Client: The target is a phosphotyrosine protein phosphatase I domain-containing protein from Candidatus Rokubacteria bacterium.

Target sequence: MSGRAEETMVTEQGKVLFVCLHGSAKSLIAAEYFNRLAAARGLAARATSVGTEPDDAIPPRVTQGLQDDGIDVAGRRPRRPAPADVEAAAVVVTFGCDLGELAARAPRIERWDDVPLVSEDFRRARDVIVARVTGLLRDPAFAR

Starting binder: NKEEEERKKEFKEYEKIFKELRADALKALENLKKSKNDKKEFKKALKNAKNSFWFLIMFFFALFDFAPEEEKKKYDKLLKKAVEEFKKILKLNQ

Predicted starting complex, target first:
């Protein structure tokens, strides 16, 4: 009974699932900056990140780049998408990877295939991701 | 040529995003000023203002990568003002 009121406050703004191959670079960076910007705007929208072939750990270069921007991801481990992750998302964003059979469960997929490699240029990749995240937050699904 | 036209498109896209981030930062600053008498709201507003100005300043540098030379002087003035506000916000850190 009381849980219904809490869900109503959250579900009105939707969720985003960011997906890359390893779940430890582009998707993680996108989720962190999406959440930071959404919170700064007072929006309830939130994002998570997953990898279709997840790494064991976040690369030190990614951890350091995020830490330089004041984002602590220490102890986070990349994980594989579950069907529930995809079904809960209002939008699924992929970074040049294939969701396979899970793609059919997504109500909407956006492909961000032109984001530069994080390992080559963290700042450039971050800047492109922030531009895309800012544009995504214009979507009416996330306006409240 | 085609590369020059693509750079112009990128600048226009980034200019739109910059305007949004600047509006966010200005709103966050207003909310920070309104929250001075509520310790819980002030702490939240301070975090939001730091984040909003961080995004704005970070994106100034991204915008400069695509800005034609005649636009850079205008944005340099805006950057200096944003940095001064950010310094003030950082001094409010407990």
């Amino acid at each position: 009974m009381s849980g219904r009121a809490e869900e109503t406050m959250v579900t009105e703004q939707g969720k985003v699932l960011f997906v890359c191959l390893h779940g430890s670079a582009k998707s993680l960076i996108a989720a962190e900056y999406f959440n930071r910007l959404a919170a700064a705007r007072g929006l309830a929208a939130r994002a998570t990140s997953v990898g279709t072939e997840p790494d064991d750990a976040i690369p030190p270069r990614v951890t350091q780049g995020l830490q330089d921007d004041g984002i602590d991801v220490a102890g986070r481990r990349p994980r594989r998408p579950a069907p529930a992750d995809v079904e809960a998302a209002a939008v699924v964003v992929t970074f040049g990877c294939d969701l396979g059979e899970l793609a059919a469960r997504a109500p909407r997929i956006e492909r961000w295939d032109d984001v530069p490699l994080v390992s080559e240029d963290f700042r450039r990749a971050r800047d492109v991701i922030v531009a895309r995240v800012t544009g995504l937050l214009r979507d009416p699904a996330f306006a409240r | 040529n085609k590369e020059e036209e693509e750079r112009k498109k990128e600048f226009k896209e980034y200019e739109k995003i910059f305007k949004e981030l600047r509006a966010d930062a200005l709103k966050a600053l207003e909310n920070l000023k309104k929250s001075k008498n509520d310790k819980k709201e002030f702490k939240k507003a301070l975090k939001n203002a730091k984040n909003s100005f961080w995004f704005l300043i970070m994106f100034f540098f991204a915008l400069f990568d695509f800005a034609p030379e005649e636009e850079k002087k205008k944005y340099d003035k805006l950057l200096k003002k944003a940095v001064e506000e950010f310094k003030k916000i950082l001094k409010l850190n407990q």

Consultant: Every structure and binding outcome here is a computer prediction, with nothing measured.

Client: The first candidate is I17A. In the binder's first helix, Ile17 rests against the target's Ala131 and Thr134. What happens?

Consultant: Predicted affinity rises, making this the best design so far. Ala17 keeps both contacts, while the binder's Glu13, Tyr14 and Leu21 newly engage the target's Arg132, Val128 and Thr134, respectively. A smaller side chain may let the helix settle closer.

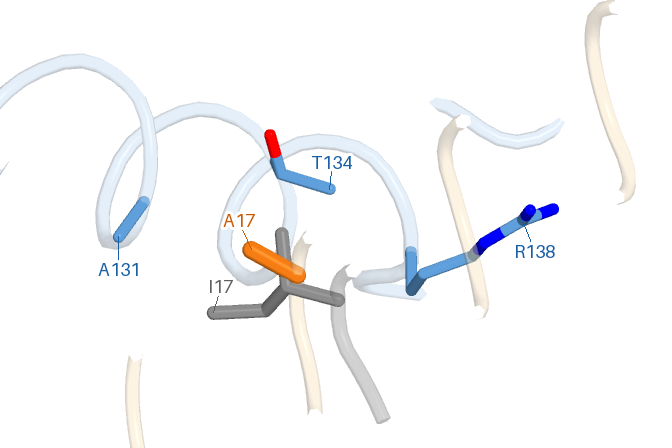
I17A beside target Ala131, Thr134 and Arg138, with the old side chain gray, the new one orange and target residues blue. In every panel, a dashed line is a polar contact in that particular model; the text counts only contacts that most of the models share.

Client: With Ala17 carried forward, what about Y14N? On the same helix, Tyr14 lies against the target's Asp127, Val128 and Ala131.

Consultant: It brings a large predicted loss. Asn14 only grazes Asp127 and Ala131, probably because it is too short and polar to cover the patch.

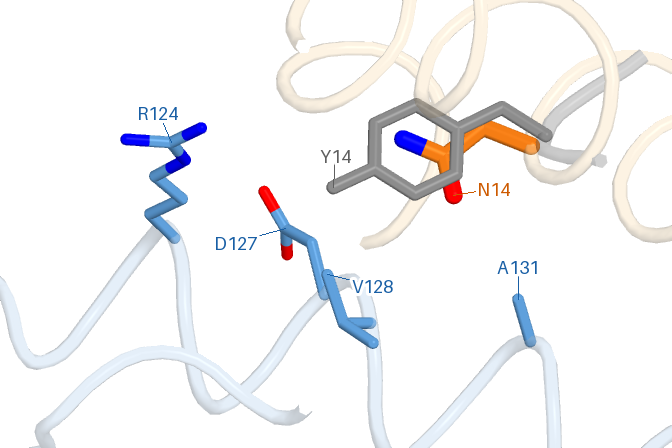
Y14N with target Arg124, Asp127, Val128 and Ala131.

Client: And F55Y with F59R, in the second helix? Phe55 meets the target's Tyr33, Arg36, Leu37 and Val130, and Phe59 meets Asp127, Val130 and Ala131.

Consultant: This candidate ranks far worse. No reliable binding arrangement emerges, so its contacts are unknown. Burying a hydroxyl or a charge on this largely nonpolar surface could be costly, but neither substitution can be singled out.

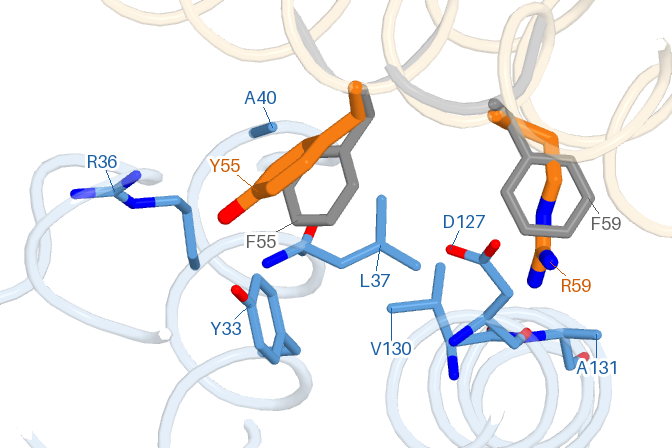
F55Y and F59R laid onto the earlier pose, near target Tyr33, Leu37, Val130 and Ala131.

Client: How does Y14K fare, replacing the ring that covers the target's Asp127, Val128 and Ala131?

Consultant: Predicted binding is essentially unchanged, and Tyr14 stays. Lys14 touches only Asp127. Its long chain and positive charge near that acid may compensate in a way asparagine cannot.

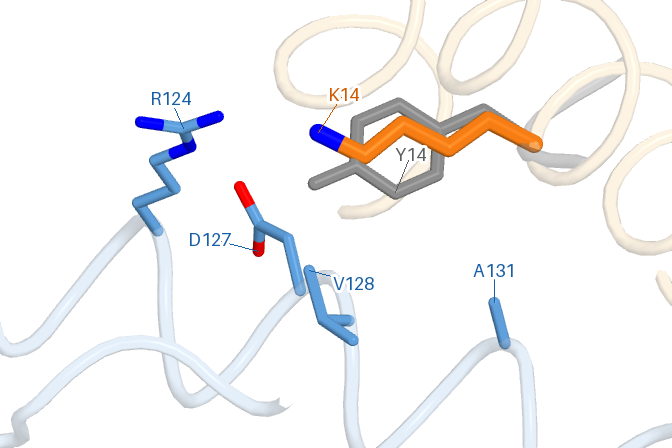
Y14K with target Arg124, Asp127, Val128 and Ala131.

Client: What about M58D? The second helix's Met58 sits against the target's Arg126 and Val130.

Consultant: Predicted affinity falls sharply. Asp58 forms salt bridges with the target's Arg123 and Arg126, but leaves Val130 and lies near the similarly charged Asp127. The bridges apparently cannot replace nonpolar packing.

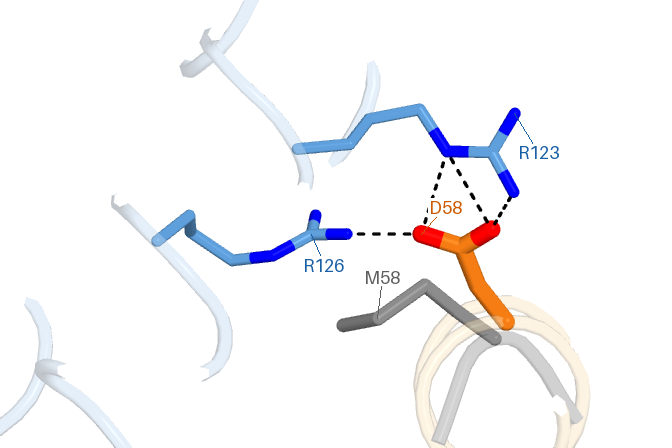
M58D near target Arg123 and Arg126, with the old binder laid onto the new pose.

Client: And M58E, putting a longer acid where methionine touches the target's Arg126 and Val130?

Consultant: That also ranks far worse. Glu58 bridges to the same arginines and leans on Arg126, yet misses Val130. The shared problem seems to be a charge where a hydrophobic side chain belongs.

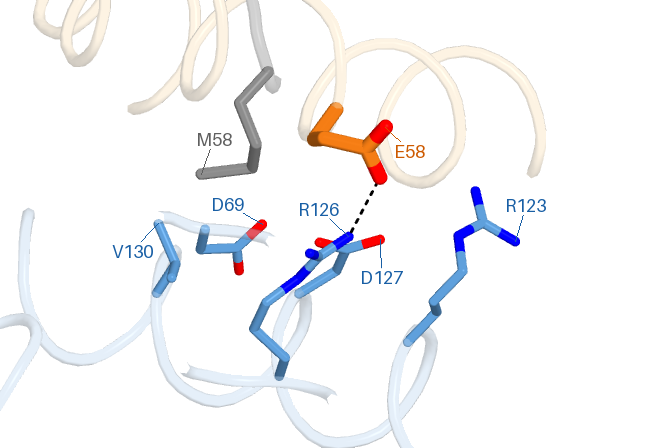
M58E with target Asp69, Arg123, Arg126, Asp127 and Val130.

Client: What does F61M do? Phe61, in the second helix, just brushes the target's Arg123.

Consultant: It ranks about level and is not kept. Met61 has no lasting target contact, suggesting that this position contributes little to the interface.

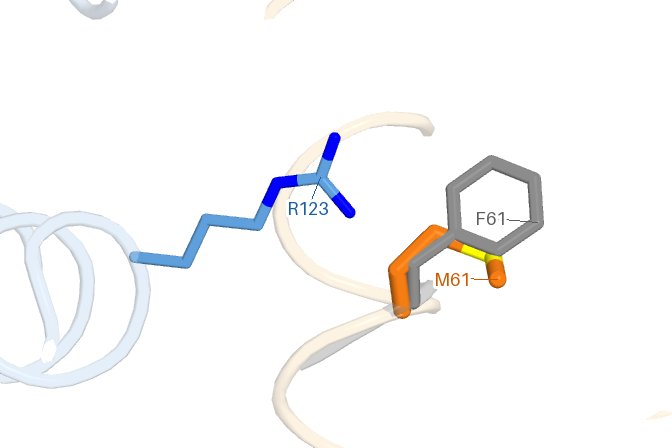
F61M beside target Arg123.

Client: Consider S52V with M58V. On the second helix, Ser52 skims the target's Ala40, while Met58 contacts Arg126 and Val130.

Consultant: The pair is predicted to diminish binding. Val52 still skims Ala40, and Val58 loses Val130, only brushing Arg126 and Asp127. Valine may lack methionine's reach, though the substitutions are not separated.

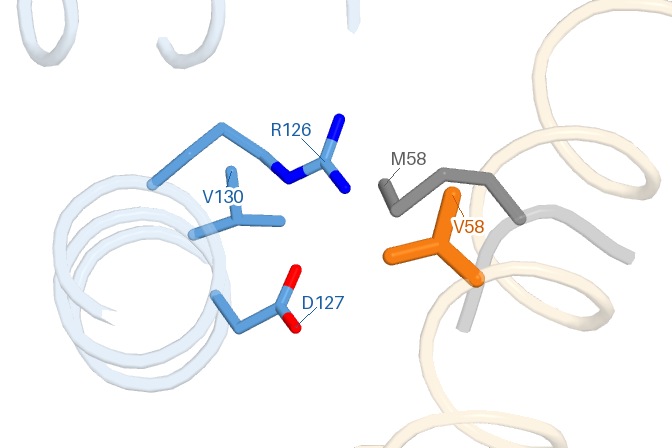
M58V with target Arg126, Asp127 and Val130.

Client: How about E13D with D24Y, in the first helix? Glu13 forms a salt bridge with the target's Arg132, and Asp24 both pairs with and rests against Arg41.

Consultant: There is a large predicted loss, with no trustworthy placement of the binder. Shortening one acid and replacing the other with a ring could disrupt both bridges, but the cause is uncertain.

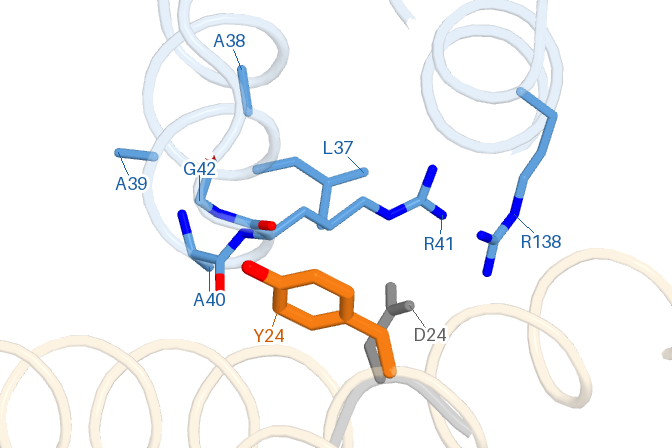
D24Y laid onto the earlier pose, near target Leu37, Arg41 and Arg138.

Client: And F59Y, where phenylalanine contacts the target's Asp127, Val130 and Ala131?

Consultant: Predicted affinity holds steady, so Phe59 remains. Tyr59 preserves those contacts and hydrogen-bonds to Asp127's backbone, while the binder's Tyr14 loses Ala131. Either ring seems to fit.

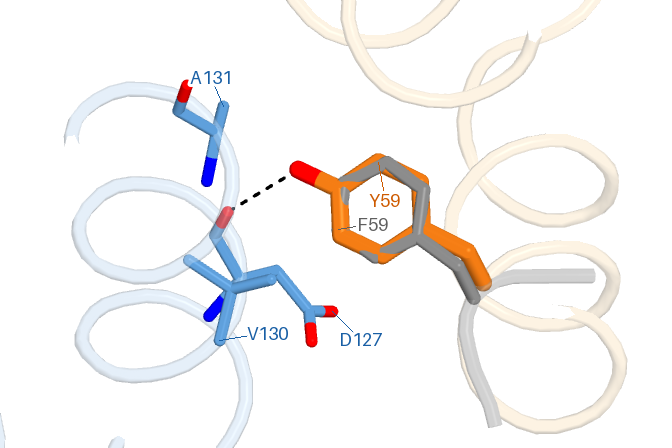
F59Y with target Asp127, Val130 and Ala131.

Client: What about Y14V with A62K? Tyr14 covers the target's Asp127, Val128 and Ala131, and the second helix's Ala62 touches Asp127.

Consultant: Together they rank far worse. Val14 retains only Asp127. Lys62 bridges to the target's Asp69 but presses against positive Arg126, and the binder's Met58 loses its packing. Lost coverage and a displaced second helix could both contribute.

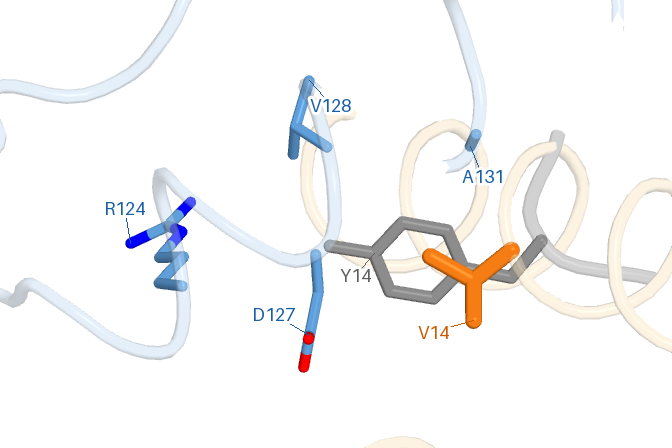
Y14V with target Arg124, Asp127, Val128 and Ala131.

Client: What happens with F55E, replacing the ring among the target's Tyr33, Arg36, Leu37 and Val130?

Consultant: It is predicted to diminish binding greatly, and no dependable complex emerges. Even with Arg36 nearby, a carboxylate is probably a poor match for this mostly hydrophobic site.

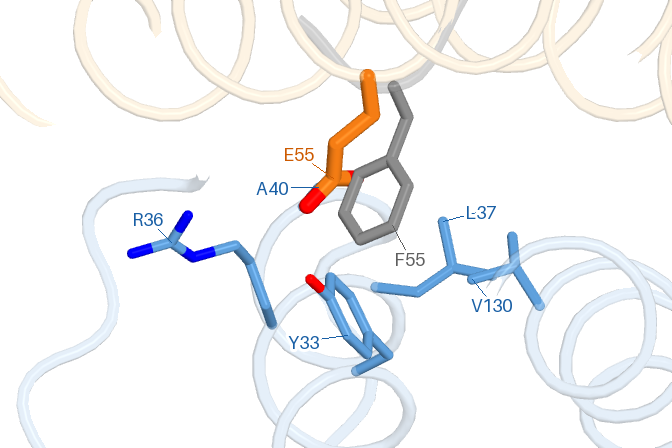
F55E laid onto the earlier pose, near target Tyr33, Arg36, Leu37 and Val130.

Client: And E20Q with A62V? The first helix's Glu20 bridges to the target's Arg41 and Arg138 and lies against Thr134 and Arg138. Ala62 touches Asp127.

Consultant: The ranking hardly moves, and neither is kept. Gln20 gives up the bridges but retains the packing and makes a backbone hydrogen bond with Arg138. Val62 still touches Asp127. The charge at position 20 appears dispensable, at least in this pairing.

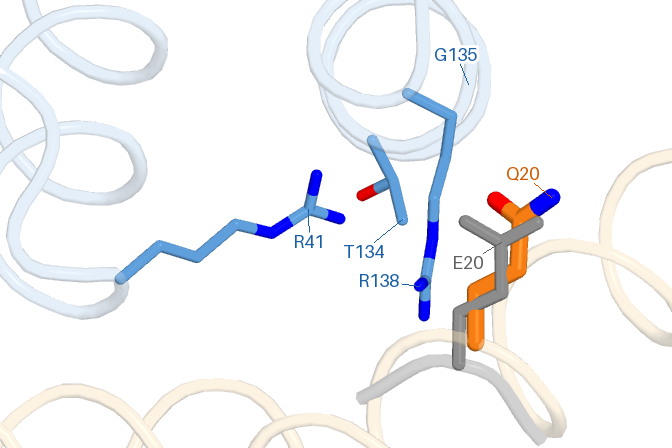
E20Q with target Arg41, Thr134, Gly135 and Arg138.

Client: What about D24P, given Asp24's packing and salt bridge with the target's Arg41?

Consultant: Predicted affinity falls. Pro24 still touches Arg41 but cannot pair with its charge, and the binder's Glu20 also loses its bridge there. Proline may strain the helix as well.

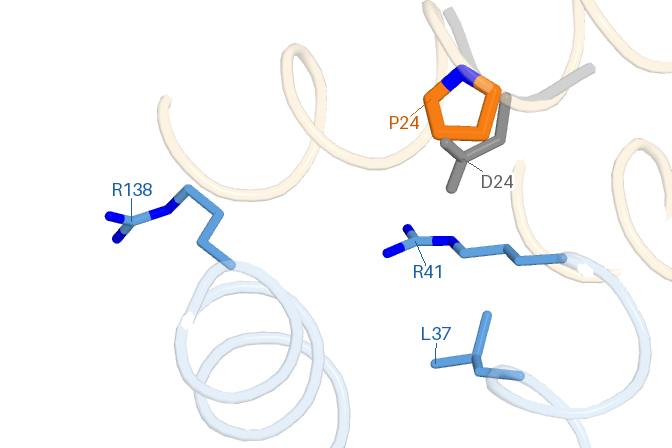
D24P with target Leu37, Arg41 and Arg138.

Client: How does A62L fare, enlarging the alanine beside the target's Asp127?

Consultant: It ranks far worse. Leu62 reaches the target's Asp127 and Val128, and the binder's Tyr14 loses both. Leucine seems to crowd its neighbor, whereas the smaller valine was tolerated alongside E20Q.

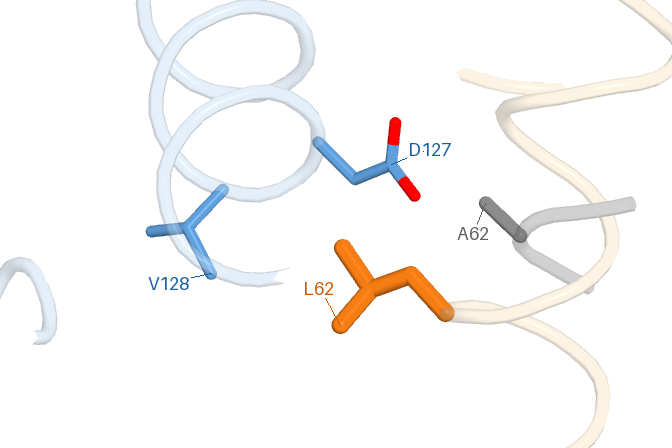
A62L with target Asp127 and Val128.

Client: And N48M with F55V? Asn48, in the second helix, touches the target's Ala40, while Phe55 spans Tyr33, Arg36, Leu37 and Val130.

Consultant: That gives a predicted loss. Met48 keeps Ala40, but Val55 reaches only Leu37, and the binder's Trp54 loses the target's Tyr33. Reduced coverage at 55 is a plausible cause, though it is not isolated.

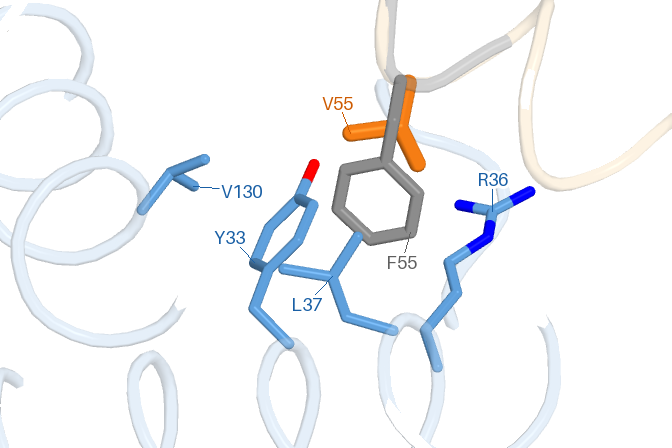
F55V with target Tyr33, Arg36, Leu37 and Val130.

Client: What about N51L with S52Y? In the second helix, Asn51 rests on the target's Ala40, and Ser52 only grazes it.

Consultant: Predicted affinity drops steeply. Leu51 makes faint contact with the target's Arg36 and Ala40, while Tyr52 lies on Ala40 and hydrogen-bonds to the backbone of Ala40 and Arg41. The binder's Asp24, Trp54 and Phe55 all lose packing, so the added bulk may lever the surfaces apart.

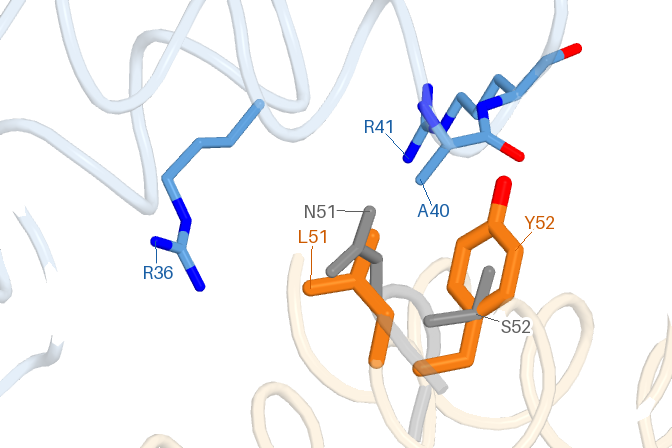
S52Y and N51L with target Arg36, Ala40 and Arg41.

Client: And D24E with F55L? Asp24 pairs with the target's Arg41, and Phe55 contacts Tyr33, Arg36, Leu37 and Val130.

Consultant: This candidate ranks worse. Glu24 touches Arg41 without a salt bridge, and Leu55 keeps only Tyr33 and Leu37. Both substitutions conserve chemistry but alter shape, and either could be responsible.

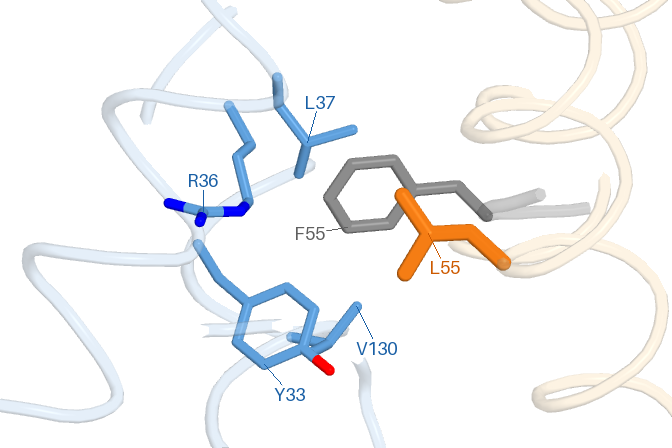
F55L with target Tyr33, Arg36, Leu37 and Val130.

Client: What about N48M with W54F? Asn48 touches the target's Ala40, and the second helix's Trp54 lies against Tyr33 and Asp69.

Consultant: It brings a large predicted gain and becomes the best design so far. Met48 only skims the target's Ala39 through Gly42. Phe54 keeps Tyr33 and Asp69 and adds Arg36, while the binder's Met58 now reaches Tyr33. The smaller ring may let the helix fit more snugly, but neither substitution appears alone, so they share the credit.

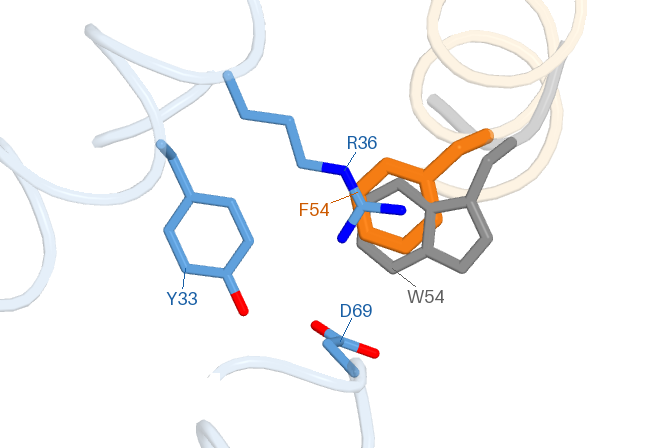
W54F with target Tyr33, Arg36 and Asp69.

Client: Which design comes out on top?

Consultant: The one carrying I17A, N48M and W54F. It ranks far better than the start, with a confidently predicted interface.

Its sequence is: NKEEEERKKEFKEYEKAFKELRADALKALENLKKSKNDKKEFKKALKMAKNSFFFLIMFFFALFDFAPEEEKKKYDKLLKKAVEEFKKILKLNQ

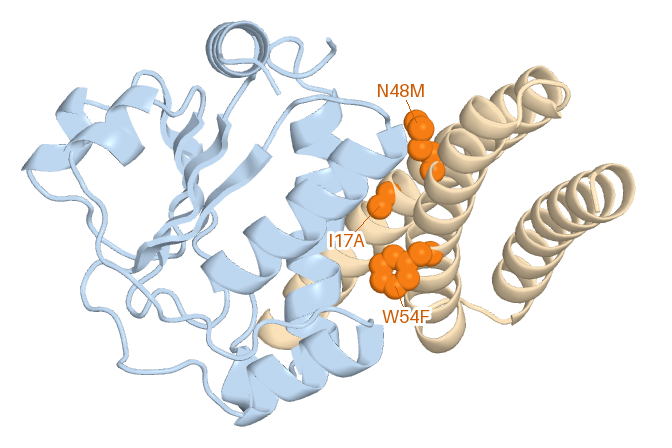
The final complex, with the target pale blue, the binder pale orange and side chains that differ from the start as orange spheres.

Client: So what does this target want from a binder?

Consultant: The predictions favor a hydrophobic core on the binder's second helix, with Phe54, Phe55, Met58 and Phe59 covering the target's surface around Tyr33, Leu37, Val130 and Ala131. Position 55 does best with phenylalanine, 58 with a long nonpolar chain, and 59 with either phenylalanine or tyrosine. Phe54 is favored together with Met48.

On the first helix, they favor small alanine at 17 and a long side chain, tyrosine or lysine, at 14. Around the core, the binder's Glu3, Glu6 and Glu10 pair with the target's Arg124, Glu13 with Arg132, Glu20 with Arg138, and Asp24 with Arg41 and Arg138.

They disfavor acids at 55 or 58, even when new salt bridges form at 58, as well as asparagine at 14, proline at 24, leucine at 62, and added bulk at 51 and 52 together.